# Fitting a nanobody to an acidic, aromatic surface

How does a binder grip a surface where oily rings lie among negative charges? This site on the twitching motility protein from Formicidae is largely helical, with aromatic and aliphatic side chains that favor burial beside carboxylates that need water or polar partners.

Target: MSKEIETKIVVSAELRKLLIEQSTAIATLKRVLINFKKLPKTNQTLPKITGRLTNLEDQWKTCQALHVRILQTVTAEEEKTIPYLVEEEFFTAEDAYLEAADYIRDEIG

Starting nanobody: QVQLVETGGGLVQAGGSLRLSCVASGGISNILMMGWFRQAPGKERDFVAGISWRGGSTYYQDSVKGRFTISRDNAKNTVYLQMNSLKPEDTAVYYCKAVYRPGSSSYVSSSVWGRGTLVTVSS

A model of the two together, with the target as the first chain:
């Protein structure tokens, strides 16, 4: 945590912007399930559950689009060094998406 | 040890179709994704399409969306790229890529590239 600021200057400005956007998009994606679980039972009607699932799908599509842009922007050196790719954060985000989708779909049935 | 072999390239007229295949061999395990990149003469390698191995999510660059479809056969460690409505600008060497974790380390991934297959789209 404390040491990371100085070393991130290695990445290009375009890639840095995309990584920030993706971090925000992934955080938003992860909040969908949290916010769904806060929804009172009186508000868990079929249209509202379906709306939350649609929002989840849209957020996931945003994460996928940003991932593609990152893959198109990264250099070979950056690919081997940035934590986003080295730790495969996109696939961790996919796991969160699948968990949320499964949970919300189960509330329909 | 891990090898990717692409097949299905060739010469096709604009508007035509081709299907690419890529087989991973050599004891590959823990695949995270497989996908396709392409490199046109004088250009850098460009991402085309990818598929996550466990979840099956697909993602495409904008210029191929609606025309190309990526799919997988997990049992055969094979990925496919169906290319429809081909355009001269799709002309490139298409490379298969796999990202995988080679051991029980939960955080370290490796990647491997195929040798490529040439797709030429004539006008």
């Amino acid at each position: 945590m404390s040491k990371e600021i100085e070393t991130k200057i290695v990445v290009s400005a375009e890639l840095r912007k995309l990584l920030i956007e993706q971090s925000t998009a992934i955080a938003t994606l992860k909040r969908v399930l949290i916010n769904f679980k806060k929804l009172p039972k009186t508000n868990q009607t079929l249209p509202k559950i379906t709306g939350r699932l649609t929002n989840l799908e849209d957020q996931w599509k945003t994460c996928q689009a940003l991932h593609v842009r990152i893959l198109q922007t990264v250099t070979a050196e950056e690919e081997k060094t940035i934590p986003y790719l080295v730790e495969e954060e996109f696939f961790t985000a996919e796991d969160a998406y699948l968990e949320a989708a499964d949970y919300i779909r189960d509330e329909i049935g | 040890q891990v090898q990717l072999v692409e097949t299905g390239g060739g010469l096709v007229q604009a508007g035509g179709s081709l299907r690419l295949s890529c087989v991973a061999s050599g004891g590959i395990s823990n695949i995270l994704m497989m996908g396709w990149f392409r490199q046109a003469p004088g250009k850098e390698r460009d991402f085309v399409a990818g598929i996550s191995w466990r979840g099956g999510s697909t993602y495409y660059q904008d210029s191929v969306k609606g025309r190309f479809t990526i799919s997988r056969d997990n049992a055969k460690n094979t990925v496919y790229l169906q290319m429809n409505s081909l355009k001269p600008e799709d002309t490139a060497v298409y490379y298969c890529k796999a990202v995988y974790r080679p051991g029980s380390s939960s955080y370290v991934s490796s990647s491997v590239w195929g040798r490529g297959t040439l797709v030429t789209v004539s006008s």

All structures and binding outcomes here are computed predictions, not measurements. Residues are numbered sequentially along each chain, without an antibody numbering scheme. Changed residues belong to the binder, and the residues they touch belong to the target. Each design is built on the running best, initially the starting nanobody.

## CDR2 and its neighboring loops

Problem: The first design has tyrosine in place of Met33, serine in place of Gly56 and isoleucine in place of Tyr59. Met33 rests against the target's Phe91, Gly56 grazes Glu94, and Tyr59 lies on Val68 and Phe90. Does predicted binding go up, down or stay flat?

Solution: Far down, with no reliable binding pose. Two packing residues change shape while a glycine gains a side chain, so the cause cannot be singled out.

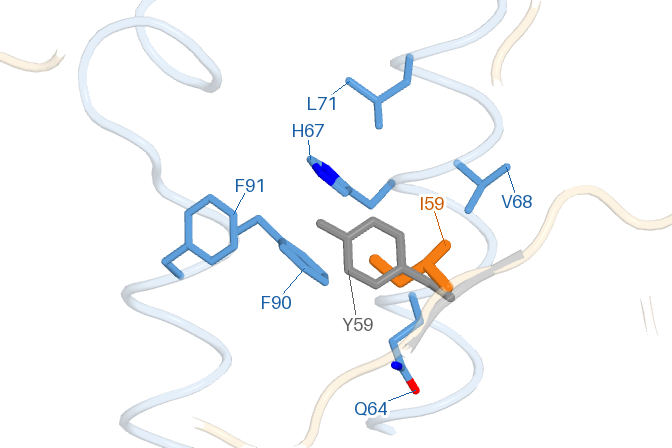
Isoleucine in place of Tyr59, overlaid on the earlier pose near the target's Val68 and Phe90, with old side chain gray, new orange and target residues blue. Only one of the repeated predictions is pictured each time, with dashes for its possible hydrogen bonds; a bond that most other predictions lack is treated as absent in the text.

Problem: Take arginine in place of Ser57, leucine in place of Val99 and arginine in place of Tyr107. Ser57 hydrogen-bonds to the target's Glu94, Val99 contacts Glu88, and Tyr107 brushes Val86 and Glu87. Is this a better predicted binder than the running best?

Solution: No, it is a far poorer one, and cannot be placed with confidence. Adding positive charge near an acidic surface is evidently not enough in this combination.

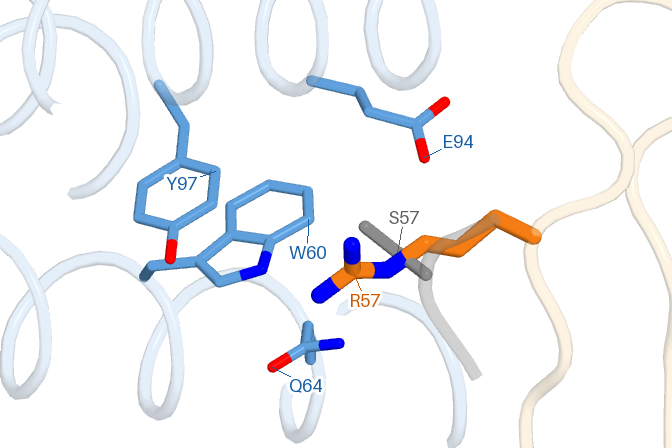
Arginine in place of Ser57, with the target's Trp60, Gln64, Glu94 and Tyr97.

Problem: Gly56 only skims the target's Glu94. With asparagine in place of Gly56, is the variant expected to out-bind the running best?

Solution: No, it falls far short, and no convincing complex forms. Glycine permits backbone angles that other residues resist, so this loop may depend on it for shape. That could also account for the first design.

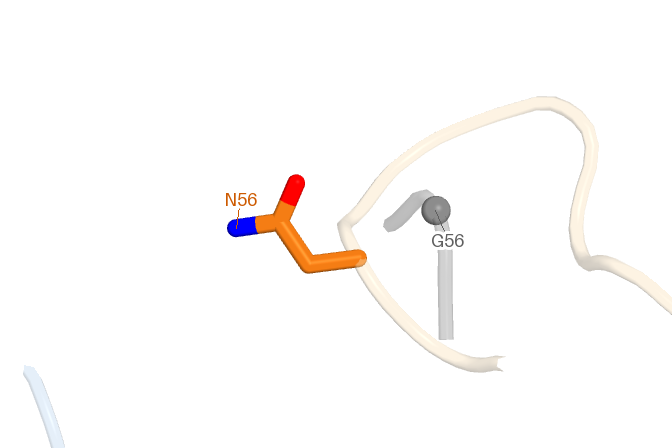
Asparagine in place of Gly56, overlaid on the earlier pose, with no target residue near enough to draw.

Problem: Now try isoleucine in place of Met33, phenylalanine in place of Tyr59 and phenylalanine in place of Tyr107. The originals meet the target at Phe91, at Val68 and Phe90, and lightly at Val86 and Glu87, respectively. Is predicted binding up, down or flat?

Solution: Down sharply, leaving the pose uncertain. Branching at position 33 or the loss of either hydroxyl could matter, but this design cannot separate them.

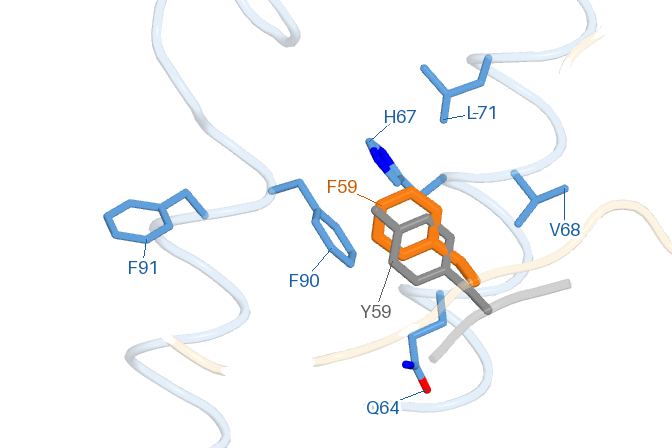
Phenylalanine in place of Tyr59, with target residues including His67, Val68 and Phe90.

Problem: Arg54 forms a salt bridge with the target's Asp95. Does phenylalanine in place of Arg54 make a better predicted binder?

Solution: No, a much poorer one, without a dependable pose. A neutral ring cannot pair with a carboxylate, which suggests that this salt bridge helps anchor CDR2.

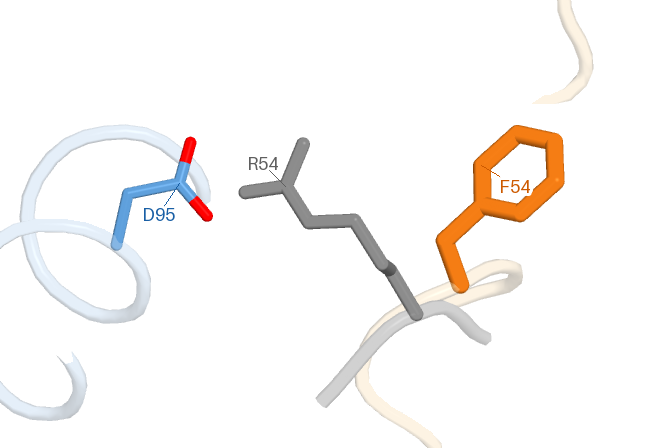
Phenylalanine in place of Arg54, beside the target's Asp95.

Problem: Gly55 lightly touches the target's Glu94 and Leu98. Can alanine in place of Gly55 beat the running best in predicted binding?

Solution: No, it trails by a wide margin and finds no settled pose. The slight contacts do not explain so large a loss; the loop may prefer glycine's backbone freedom here too.

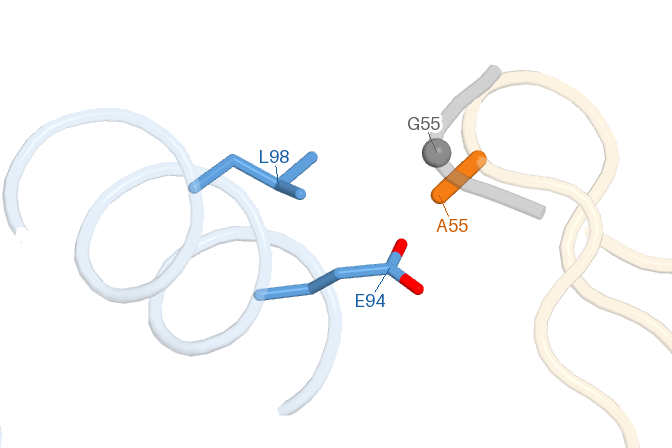
Alanine in place of Gly55, with the target's Glu94 and Leu98.

## CDR1 and the rim of the interface

Problem: Ile28, in CDR1, makes no lasting contact with the target. With threonine in place of Ile28, is predicted binding up, down or flat?

Solution: Up, and this design becomes the running best. Thr28 also stays clear of the target, while the backbone of the binder's Ser57 gains a hydrogen bond to the target's Glu94. Any benefit is presumably indirect, perhaps through how the loops settle.

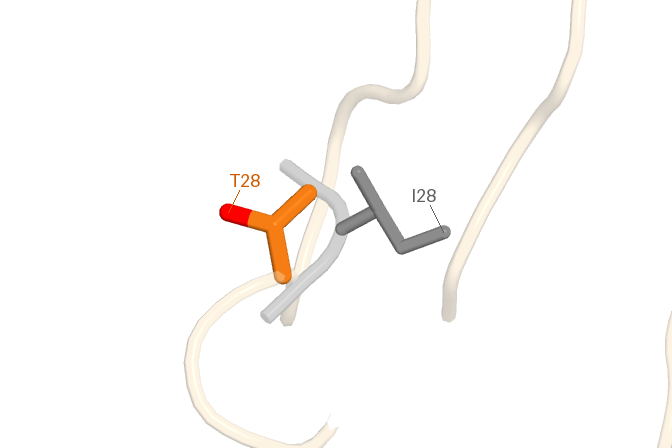
Threonine in place of Ile28, with no target residue within drawing range.

Problem: Consider glutamate in place of Gly56, asparagine in place of Tyr59 and arginine in place of Lys97. Gly56 grazes the target's Glu94, Tyr59 covers His67, Val68 and Phe90, and Lys97 forms a salt bridge with Glu79. Is this version predicted to bind better?

Solution: No, far more poorly, with no trustworthy pose. Replacing Gly56 has already been costly on its own, so this says little about the other two changes.

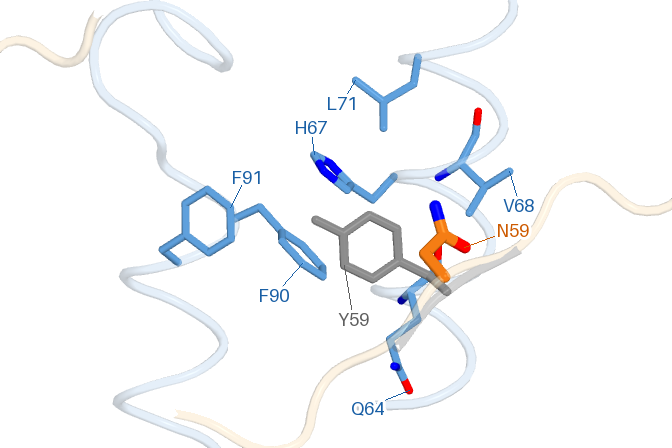
Asparagine in place of Tyr59, overlaid on the earlier pose near the target's His67, Val68 and Phe90.

Problem: Tyr107, in CDR3, brushes the target's Val86 and Glu87. Is arginine in place of Tyr107, by itself, expected to out-bind the running best?

Solution: No, it roughly ties, and Tyr107 stays. Arg107 just reaches Glu87 and forms no salt bridge. The position seems tolerant, so the second design's loss more likely comes from position 57 or 99.

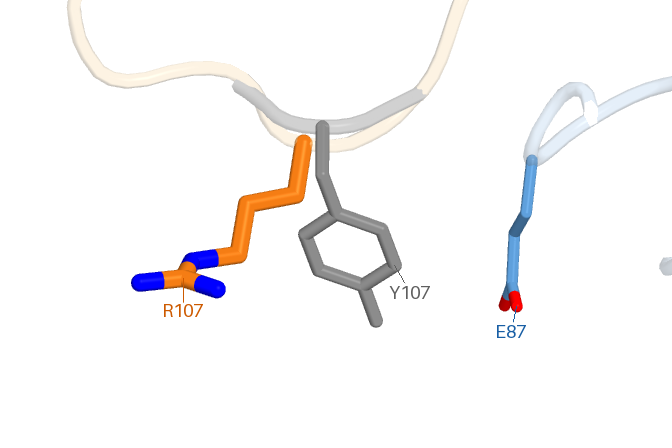
Arginine in place of Tyr107, beside the target's Glu87.

## Around the target's Phe91

Problem: Leu32 nestles against the target's Glu88 and Phe91. Does phenylalanine in place of Leu32 send predicted binding up, down or nowhere?

Solution: Steeply down, and the pose becomes unreliable. Aromatic rings often pair well, but the larger, stiffer ring probably does not fit the space that leucine fills.

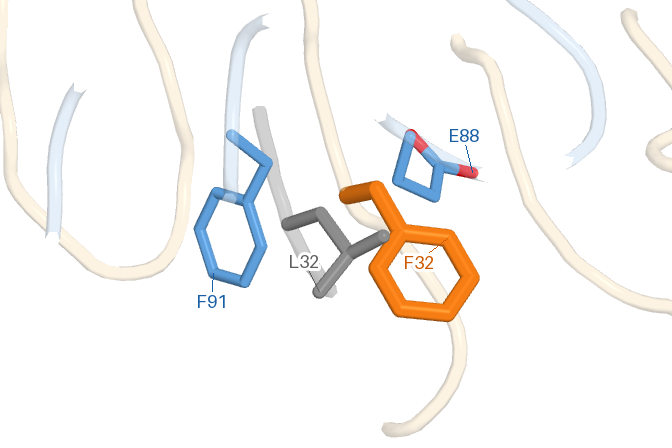
Phenylalanine in place of Leu32, with the target's Glu88 and Phe91.

Problem: Ser109 hydrogen-bonds to the backbone of the target's Val86 and to Glu88, against which it also packs. Is the design with methionine in place of Ser109 the better predicted binder?

Solution: No, it is far poorer and lacks a credible pose. Methionine removes the hydroxyl and adds bulk where a small polar group appears to hold CDR3 close to the target.

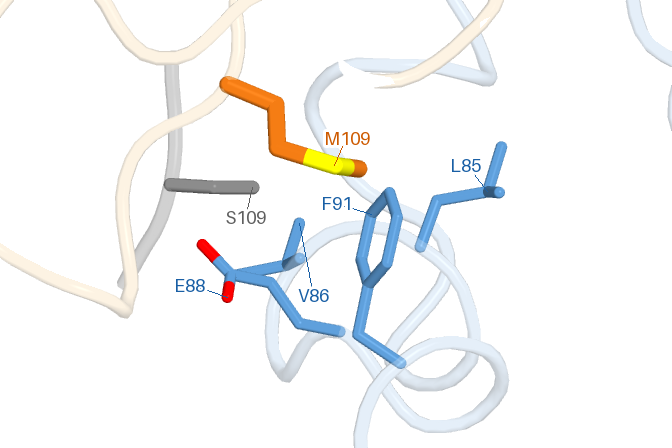
Methionine in place of Ser109, with the target's Leu85, Val86, Glu88 and Phe91.

Problem: Ser52 hydrogen-bonds to the target's Glu94. Can threonine in place of Ser52 out-bind the running best in the prediction?

Solution: Yes, it can, and it is carried forward. Thr52 keeps the hydrogen bond and packs against Phe91 and Glu94. Its extra methyl group probably fills a small gap while the hydroxyl still serves the carboxylate.

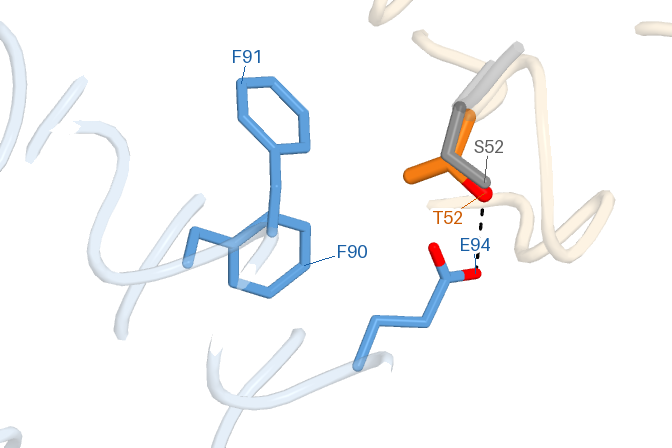
Threonine in place of Ser52, with the target's Phe90, Phe91 and Glu94.

Problem: This design has glutamate in place of Met33, isoleucine in place of Pro102 and threonine in place of Val108. Met33 lies on the target's Phe91, Pro102 has no stable contact, and Val108 skims Val86 and Glu88. Is predicted binding up, down or flat?

Solution: Up, and all three changes join the running best. Glu33 still packs on Phe91 and adds a hydrogen bond to the target's His67, while Ile102 and Thr108 touch no more than their predecessors.

Elsewhere, the binder's Thr52, Tyr59 and Tyr107 gain packing on the target's Phe90, Gln64 and Glu88, respectively. The binder's Thr58 loses a backbone hydrogen bond to Gln64, and Ser109 stops packing on Glu88. Glu33, unbranched like methionine but with a polar tip, is a plausible contributor, though no change is tested alone.

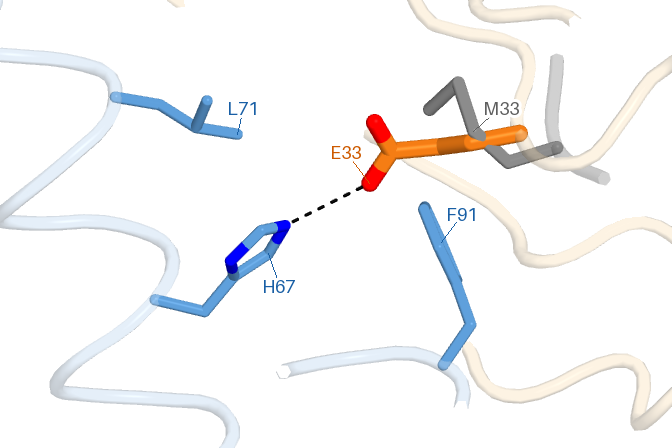
Glutamate in place of Met33, with the target's His67, Leu71 and Phe91.

## The CDR2 and CDR3 flanks

Problem: Take asparagine in place of Gly55, glycine in place of Ser57 and alanine in place of Thr108. Gly55 grazes the target's Glu94 and Leu98, Ser57 packs on Trp60 and hydrogen-bonds to it and Glu94, and Thr108 skims Val86 and Glu88. Is this a better predicted binder?

Solution: No, it is poorer. Asn55 hydrogen-bonds to Glu94 and Asp95 and packs on Glu94 and Leu98, so a side chain can fit here, at least alongside Gly57. But Gly57 keeps only a backbone bond to Glu94, and Ala108 brushes only Val86.

The binder also gains hydrogen bonds to the target's Gln72 and Gln64, while losing Tyr59's packing on Gln64, Tyr107's on Glu88 and Ser109's bond to Leu85. The losses, including the hold on Trp60, may outweigh the new bonds.

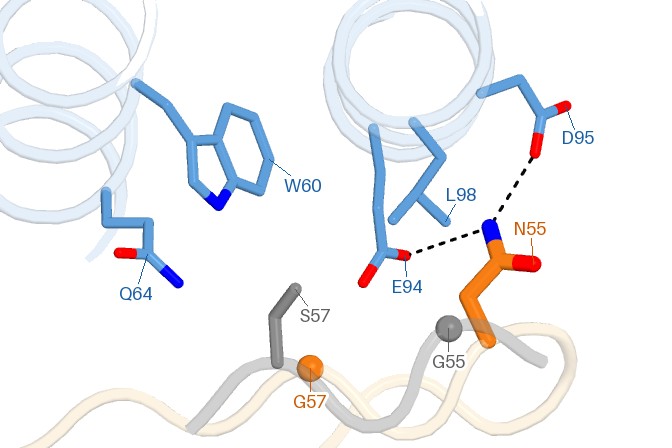
Asparagine in place of Gly55 and glycine in place of Ser57, with target residues including Trp60, Glu94 and Asp95.

Problem: Tyr107 now leans on the target's Glu88. Is leucine in place of Tyr107 expected to out-bind the running best?

Solution: No, the two are about level, and tyrosine remains. Leu107 makes only glancing contact with Val86, Glu87 and Glu88. As with arginine, the result suggests that this position contributes little.

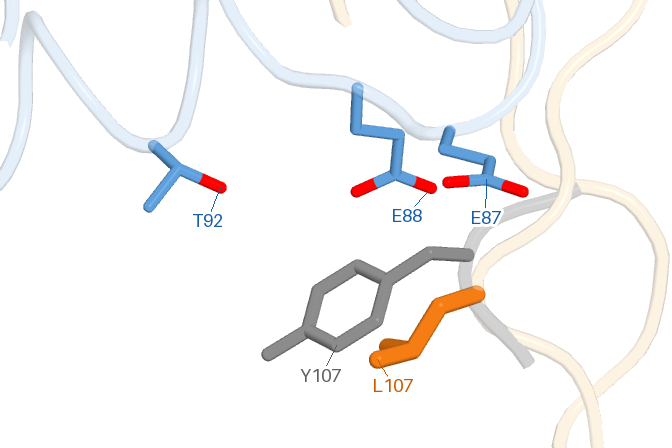
Leucine in place of Tyr107, with the target's Glu87, Glu88 and Thr92.

Problem: Ser57 sits against the target's Trp60 and hydrogen-bonds to both Trp60 and Glu94. With arginine in place of Ser57 as the only change, is predicted binding up, down or flat?

Solution: Far down, with no secure pose. Despite the attractive charge, arginine is probably too long for serine's niche. This change could by itself explain the second design.

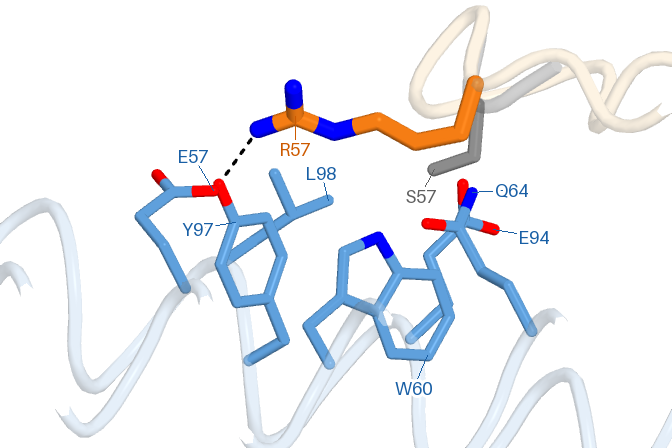
Arginine in place of Ser57, with target residues including Trp60, Glu94 and Tyr97.

## What the target asks of a binder

The best design carries Thr28, Glu33, Thr52, Ile102 and Thr108. It is predicted to bind far better than the starting nanobody, with a confidently modelled interface.

Final sequence: QVQLVETGGGLVQAGGSLRLSCVASGGTSNILEMGWFRQAPGKERDFVAGITWRGGSTYYQDSVKGRFTISRDNAKNTVYLQMNSLKPEDTAVYYCKAVYRIGSSSYTSSSVWGRGTLVTVSS

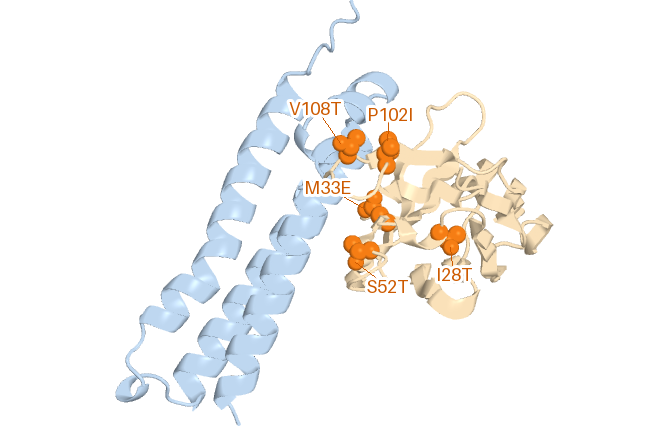
The final complex, with the target pale blue, the binder pale orange and side chains that differ from the start as orange spheres.

The predictions favor close-fitting side chains around the target's Phe90 and Phe91: the binder's Leu32, Glu33, Thr52 and Val99. The binder's Phe47 and Tyr59 cover the neighboring patch around the target's Val68, although neither is changed in isolation.

They also favor small hydroxyl-bearing residues: the binder's Thr52 and Ser57 for the target's Glu94, and Ser109 for the backbone of Leu85 and Val86. Positive charges belong where they pair directly, as the binder's Arg54, Lys97 and Arg101 do with the target's Asp95, Glu79 and Glu88. Of these, only Arg54 is tested alone.

Binder position 107 tolerates varied chemistry. The predictions argue against extra bulk at positions 32, 57 and 109, against removing the charge at 54, and against replacing Gly55 or Gly56, however little those glycines touch the target.